The target was the aspartyl-phosphate phosphatase Spo0E family protein from Paenibacillus.

Target sequence: MKNPSSPEAIQDQILILQMDLEELRSEMVRIGFEFGLRSKEVIEASQKLDIKINQHMTLKKQLHQCKKPTT

Starting minibinder sequence: SPEQYALLQMLASIDVFDKDDEEEIEKAVKKALKKLAKKLKKSKEAQKAIKIMKKNLKKIVKKITKAAKKGSFTEALLATLDIVEEELAAQ

Co-folded model of the target and the binder:
Amino acid sequence: MKNPSSPEAIQDQILILQMDLEELRSEMVRIGFEFGLRSKEVIEASQKLDIKINQHMTLKKQLHQCKKPTT
Amino acid sequence: SPEQYALLQMLASIDVFDKDDEEEIEKAVKKALKKLAKKLKKSKEAQKAIKIMKKNLKKIVKKITKAAKKGSFTEALLATLDIVEEELAAQ
Repeated sequence: MKNPSSPEAIQDQILILQMDLEELRSEMVRIGFEFGLRSKEVIEASQKLDIKINQHMTLKKQLHQCKKPTT
Repeated sequence: SPEQYALLQMLASIDVFDKDDEEEIEKAVKKALKKLAKKLKKSKEAQKAIKIMKKNLKKIVKKITKAAKKGSFTEALLATLDIVEEELAAQ
């Protein structure tokens, strides 16, 4: 069983988020083509992406800290 | 519109949110625009948008870098769109 704070657990969460990001990016491009880039639909899609981007950035910082010794 | 589509594809194709260095973001934007120009070479509207983004590269990179530090794709999108629309209106 992986610990939630282990580098392996963090890496697994990053992989899941990368898959989510790819799906959301593809959906946003499709919506932008249909509705235009200033549309409510595109803005909502980009805000969903923002949530996942921030989670991804946080996990990457956590993983980086696990891989480097602290002083 | 094809111009807006090219812009969205450019932003969606770069992983600027893994980068916190403006120079790395600039390199990523240049690479994405080069790939997109090849992919959309048959679309005159897309090529026009790509030229505008290249012309305004430093402005766009500054806006994307600011947005990337906040983790906001939404800010990057709207700021870049504002630059492209302003330039289109001037032409």

Binding was never measured, and all structures and outcomes described here are computational predictions.

## Design 1

The starting binder was the first template, meaning the best design so far, and received L7->F/F17->Y/L81->W/E85->D. Binder L7 and L81 had rested against target L37, and F17 against target I53. Target R38 had contacted L81 and formed a salt bridge with E85.

Swapping in these residues gave a weaker predicted binder, and the template was kept. The new side chains retained those contacts, and Y17 also reached target M57. However, binder T74 lost its hydrogen bond to the target S46 backbone and L77 left target L37, suggesting that the added bulk shifted helix 4.

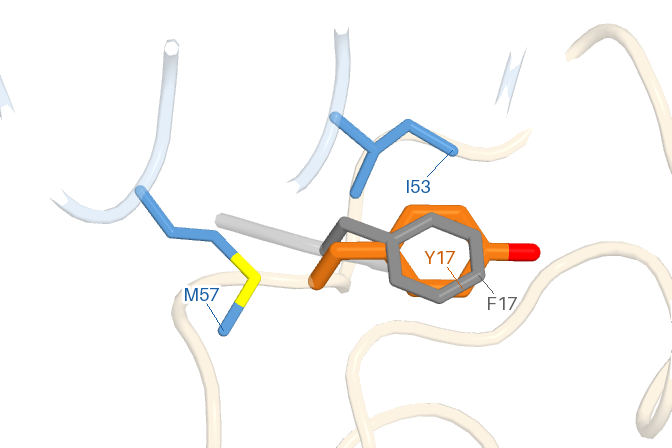
F17->Y beside target I53 and M57, with the old side chain gray, the new one orange and target residues blue. These views use one predicted model apiece and draw its polar contacts as dashes; some don't hold up in repeat predictions, and the text doesn't count them.

## Design 2

The substitutions were Q4->N/Y5->F/G71->L/L78->M. Binder Q4 had touched target L37, Y5 had covered target V29 and F33, and L78 had met target I43. G71 had hydrogen-bonded through its backbone to target N54.

Compared with the template, this set produced equivalent predicted binding and was not adopted. N4 and F5 kept the earlier contacts. L71 preserved the backbone bond and added packing against target I53, N54 and M57, whereas M78 only grazed the target. Gains and losses may have cancelled.

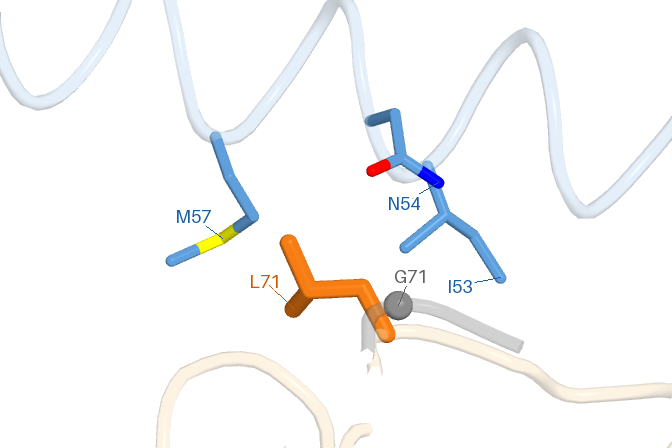
G71->L with target I53, N54 and M57.

## Design 3

This design carried L7->K/S72->A/D82->L/E85->M. Binder L7 had lain against target L37, S72 had skimmed target D50, and D82 and E85 had formed salt bridges with target R38.

With these changes, the complex was predicted to form far less readily, and the template stood. The binder could not be placed reliably, so its contacts were unknown. Removing the acidic partners of target R38 was a plausible cause, as was putting a charge beside nonpolar target L37.

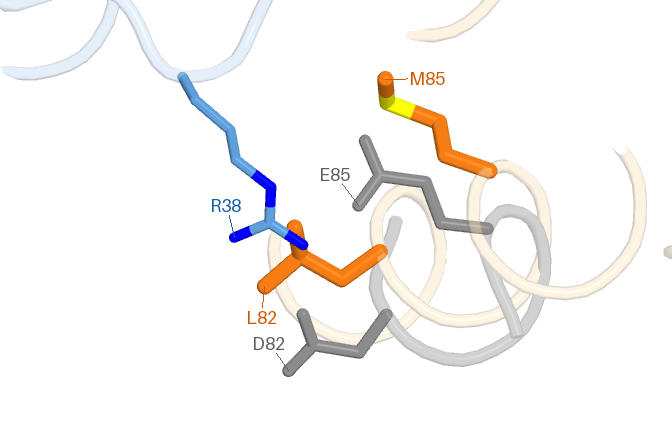
D82->L/E85->M near target R38, with the variant overlaid on the template's pose.

## Design 4

Y5->Q/Q9->L altered helix 1, where binder Y5 had covered target V29 and F33 and Q9 had brushed target V29.

The variant offered no predicted gain or loss and was set aside. Q5 retained only target F33, which binder L9 and L8 now also contacted, and binder Q4 hydrogen-bonded to the target L37 backbone. These additions may have compensated for the missing aromatic ring.

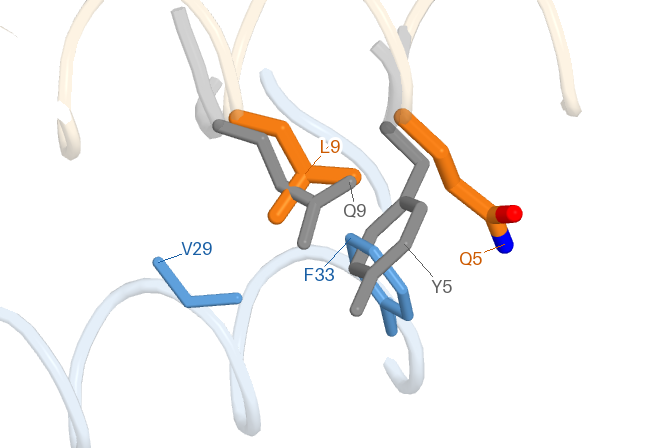
Y5->Q/Q9->L with target V29 and F33.

## Design 5

The substitutions were A6->P/L7->V/A12->T/D20->E. Binder L7 had contacted target L37, and A12 had lightly touched target R25, M28 and V29. A6 and D20 had made no lasting contact.

Predicted affinity increased, and this design became the template. T12 settled against target V29, while P6, V7 and E20 had no steady partners. Binder T74 gained a backbone hydrogen bond to target S46 and E85 leaned against target R38, although Q4 and L77 drew back from target L37. Threonine's small branched side chain may have suited the neighboring valine, but its contribution was not isolated.

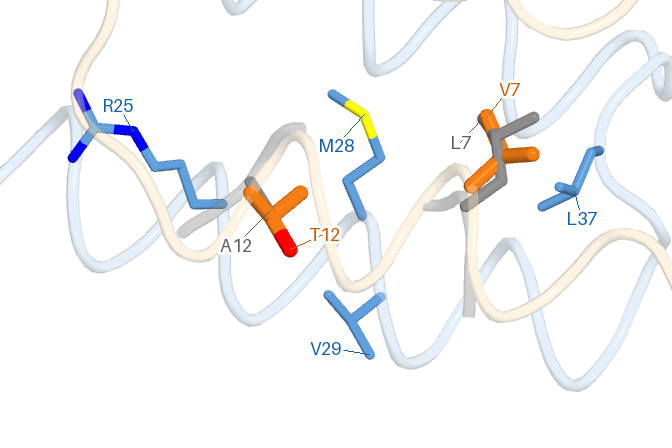
A12->T/L7->V with target R25, M28, V29 and L37.

## Design 6

M10->F/K42->D changed binder residues that had no consistent contact with the target.

With these swapped in, the binder was predicted to perform like the template, which was retained. Neither new residue engaged the target, probably explaining the tolerance even to a charge reversal. Binder T12 picked up a contact with target R25 without evident benefit.

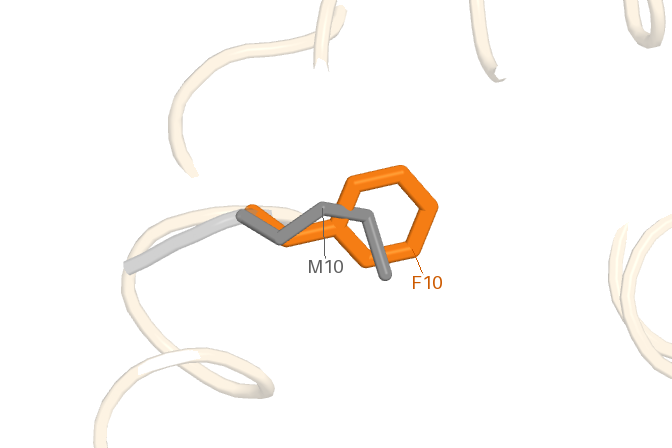
M10->F, with no target residue near enough to be drawn.

## Design 7

Q4->T/Q9->L came next. In the template, binder Q4 had only grazed target L37, and Q9 had lacked a steady partner.

The pair produced tighter predicted binding and was carried forward. T4 remained marginal, while L9 lay against target V29, extending the nonpolar face of helix 1. That contact was a likely contributor, but context seemed to matter: in the neutral design 4, L9 had accompanied Q5 and met target F33 instead.

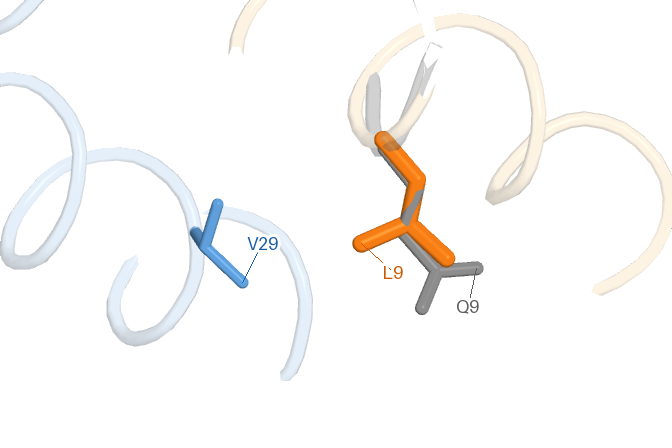
Q9->L beside target V29.

## Design 8

This design combined L9->F/F17->L/E20->R/F73->L. Binder L9 had contacted target V29, F17 had contacted target I53, and E20 had brushed target M57. F73 had rested on target M28 and L49, with a backbone hydrogen bond to target D50.

The modelled complex formed much less readily, so the template was kept. F9 and L17 retained their partners, R20 lay along target M57, and binder Y5 and L8 gained contacts. L73 kept target M28 and the backbone bond but no longer reached target L49. A smaller side chain may have underfilled this hydrophobic site.

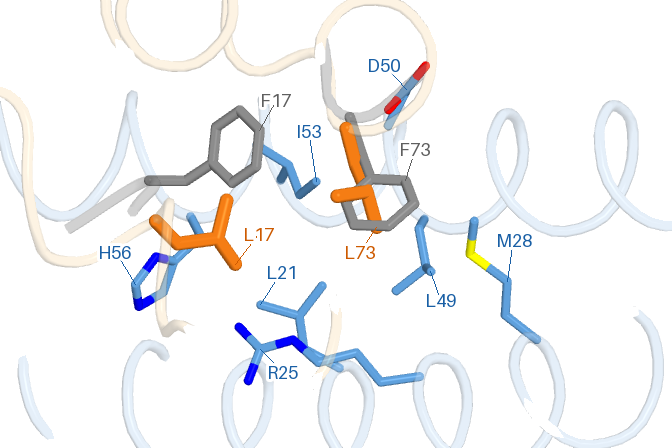
F73->L/F17->L with target L21, R25, M28, L49, D50, I53 and H56.

## Design 9

T80->V/E87->D altered helix 4 at binder positions that had not steadily touched the target.

The variant was neither better nor worse in predicted binding and was not retained. V80 and D87 also stayed clear of the target, so these conservative changes probably had little effect on the interface.

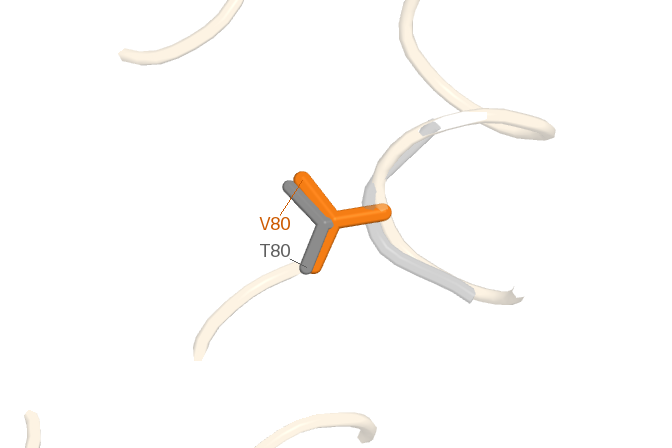
T80->V, with no target residue within drawing range.

## Design 10

The substitutions were E3->P/L78->Q. Binder E3 had made no stable contact, and L78 had rested against target I43.

Affinity was predicted to rise, and this became the new template. Q78 traded the nonpolar contact for hydrogen bonds to target R38 and the target L37 backbone. Its amide, which can both donate and accept hydrogen bonds, appeared well suited to this loop. P3 remained unengaged, but binder S1, Y5 and L8 gained contacts with target F33, G32 and V29, respectively, so the proline may have helped indirectly.

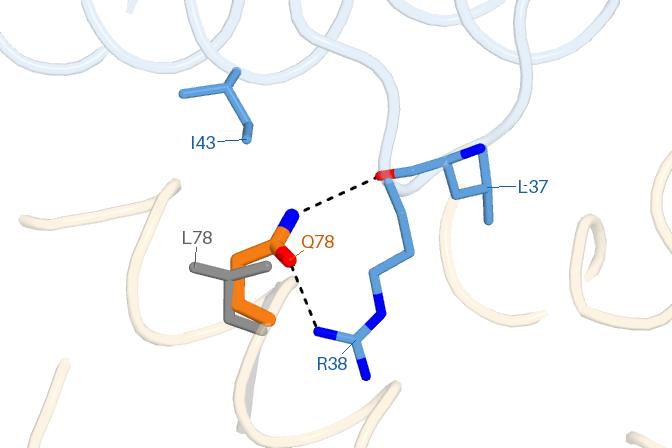
L78->Q with target L37, R38 and I43.

## Design 11

This design carried T4->I/K70->R/L77->V/E85->D. Binder T4 had been in slight contact with target L37, K70 with target N54, and L77 with target L37 and V42. E85 had formed a salt bridge with target R38.

Swapping these in left a much weaker predicted binder, and the template stayed. I4, R70 and V77 were all peripheral, and D85 kept the salt bridge. Binder L81 gained a backbone hydrogen bond to target R38, but S1 lost target F33, and Y5 lost target G32 and its hydrogen bond to the target V29 backbone. The shorter side chains on helix 4 may have tilted the binder and loosened helix 1.

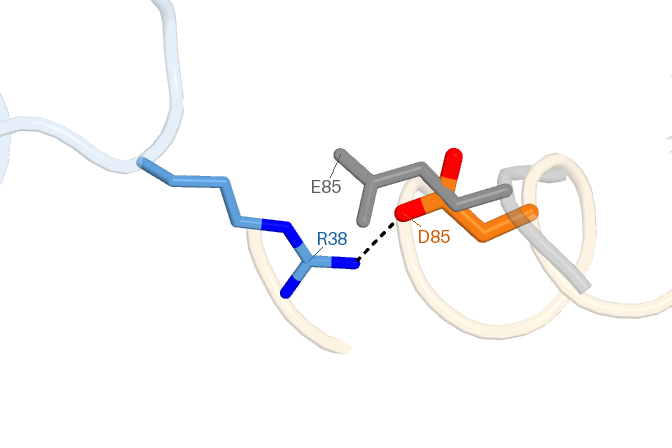
E85->D beside target R38.

## Design 12

A68->T/F73->W replaced binder A68, which had skimmed target M57, and F73, which had lain against target M28 and L49.

Relative to the template, the pair produced looser predicted binding and was dropped. T68 still made little contact. W73 kept the earlier partners and the backbone bond to target D50, and also reached target S46 and I53, but binder Y5 lost target G32. Together with design 8, this suggested a site sized for phenylalanine, although neither substitution was tested alone.

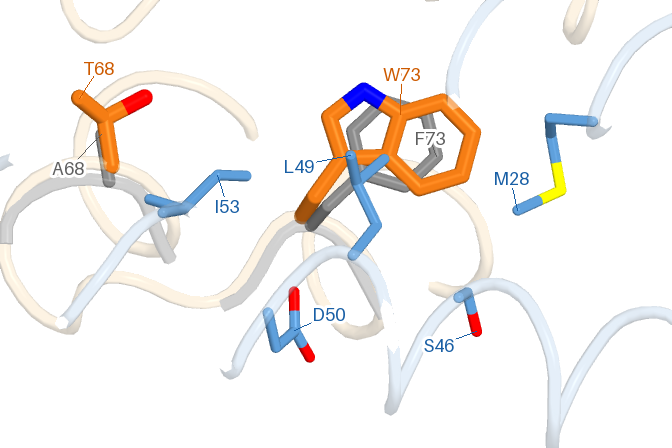
F73->W/A68->T with target M28, S46, L49, D50 and I53.

## Design 13

The substitutions were T4->L/G71->F. Binder T4 had brushed target L37, and the G71 backbone had hydrogen-bonded to target N54.

The complex was expected to form less readily, and the template was unchanged. L4 remained peripheral, while F71 kept the bond and covered target I53 and M57. Binder S1 lost target F33, and Y5 lost its bond to the target V29 backbone. As in design 2, added packing at position 71 brought no net gain, here perhaps because helix 1 fitted less closely.

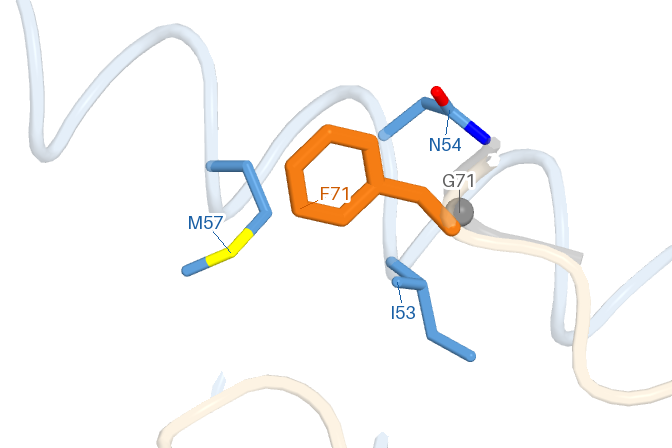
G71->F with target I53, N54 and M57.

## Design 14

L8->Y/D82->Y replaced binder L8, which had nestled among target M28, V29 and L37, and D82, a salt-bridge partner of target R38.

This variant was dropped, with far worse predicted binding. Y8 kept the leucine's partners, reached target G32 and V42, and hydrogen-bonded to the target M28 backbone, while binder Y5 lost target G32. Y82 scarcely met target R38. The lost charge pairing, also a feature of design 3, may have been responsible, as may crowding at position 8.

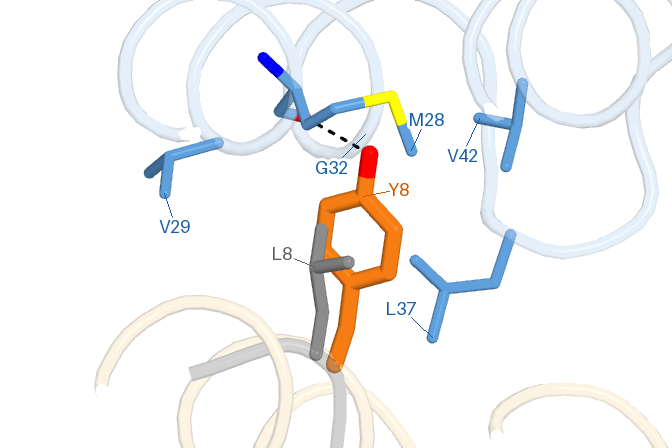
L8->Y with target M28, V29, G32, L37 and V42.

## Design 15

This design combined T4->Q/K48->E/F73->W/Q78->L. Binder T4 had grazed target L37, K48 had been unengaged, and F73 had contacted target M28 and L49. Q78 had hydrogen-bonded to target L37 and R38.

Predicted affinity fell sharply, and the template was retained. Q4 and E48 added no real contact, and W73 again spread toward target S46 and I53. L78 returned to target I43, giving up the loop hydrogen bonds, and binder Y5 lost its bond to the target V29 backbone. The larger decline than in design 12 was consistent with a useful role for Q78.

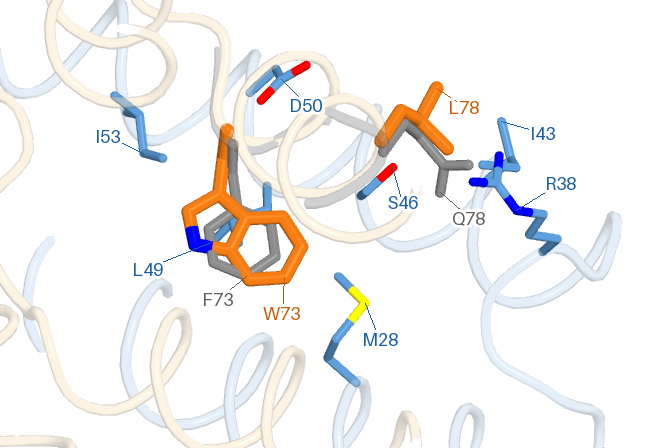
F73->W/Q78->L with target M28, R38, I43, S46, L49, D50 and I53.

## Design 16

The substitutions were Y5->L/T12->L/F17->M/S72->K. Binder Y5 had covered target G32 and F33 and hydrogen-bonded to the target V29 backbone. T12 had contacted target V29, F17 had contacted target I53, and S72 had skimmed target D50.

Swapping these in gave a far weaker predicted binder, which was not adopted. L5 only brushed target F33 and L37, L12 shifted to target R25 and M28, and binder L8 lost target V29. M17 and K72 behaved like their predecessors. Design 4 had tolerated losing Y5, so the wider retreat of helix 1 from target V29 seemed a likelier explanation than that substitution alone.

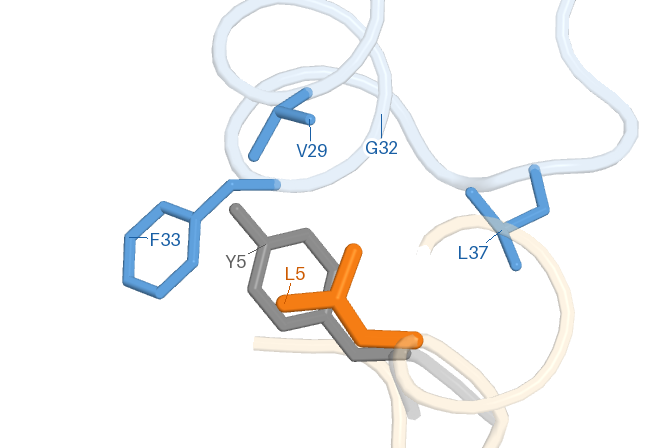
Y5->L with target V29, G32, F33 and L37.

## Resulting binder

Design 10 was the best overall, with a confidently modelled interface and much stronger predicted binding than the start. It accumulated E3->P/Q4->T/A6->P/L7->V/Q9->L/A12->T/D20->E/L78->Q.

Final sequence: SPPTYPVLLMLTSIDVFDKEDEEEIEKAVKKALKKLAKKLKKSKEAQKAIKIMKKNLKKIVKKITKAAKKGSFTEALQATLDIVEEELAAQ

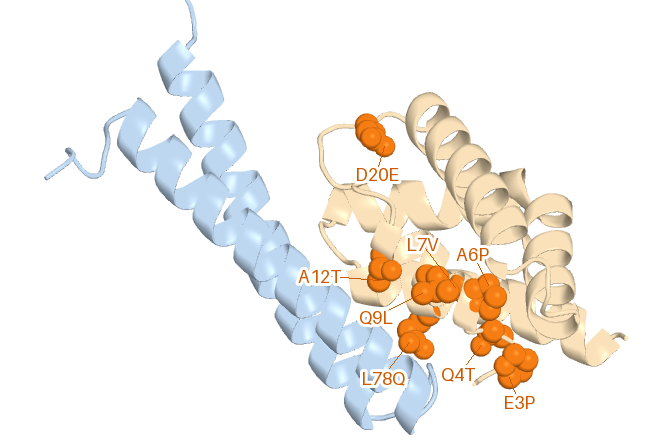
The whole final complex, with the target pale blue, the binder pale orange and side chains that differ from the start as orange spheres.

## Interface requirements

The predictions favored close coverage of target M28, V29, G32, F33 and L37 by binder helix 1, using aromatic Y5, aliphatic L8 and L9, and small T12. At the target L37–R38 loop, they favored a hydrogen-bonding amide at binder position 78, leucine at 81, and acidic D82 and E85.

Phenylalanine was preferred at binder position 73, against target M28 and L49, beside T74, which hydrogen-bonded to target S46 and D50. The binder's G71 backbone bond to target N54, F17 contact with target I53 and D18 salt bridge to target K60 completed the interface. Positions 18 and 74 were never varied.

Because substitutions always came in groups, preferences at single positions remained inferences. The predictions argued against removing the acids facing target R38, shortening E85, resizing F73, or loosening helix 1 around target V29. Larger aromatics at binder positions 8, 17, 71, 73 and 81 appeared only in designs with weaker predicted binding, even where they touched more of the target.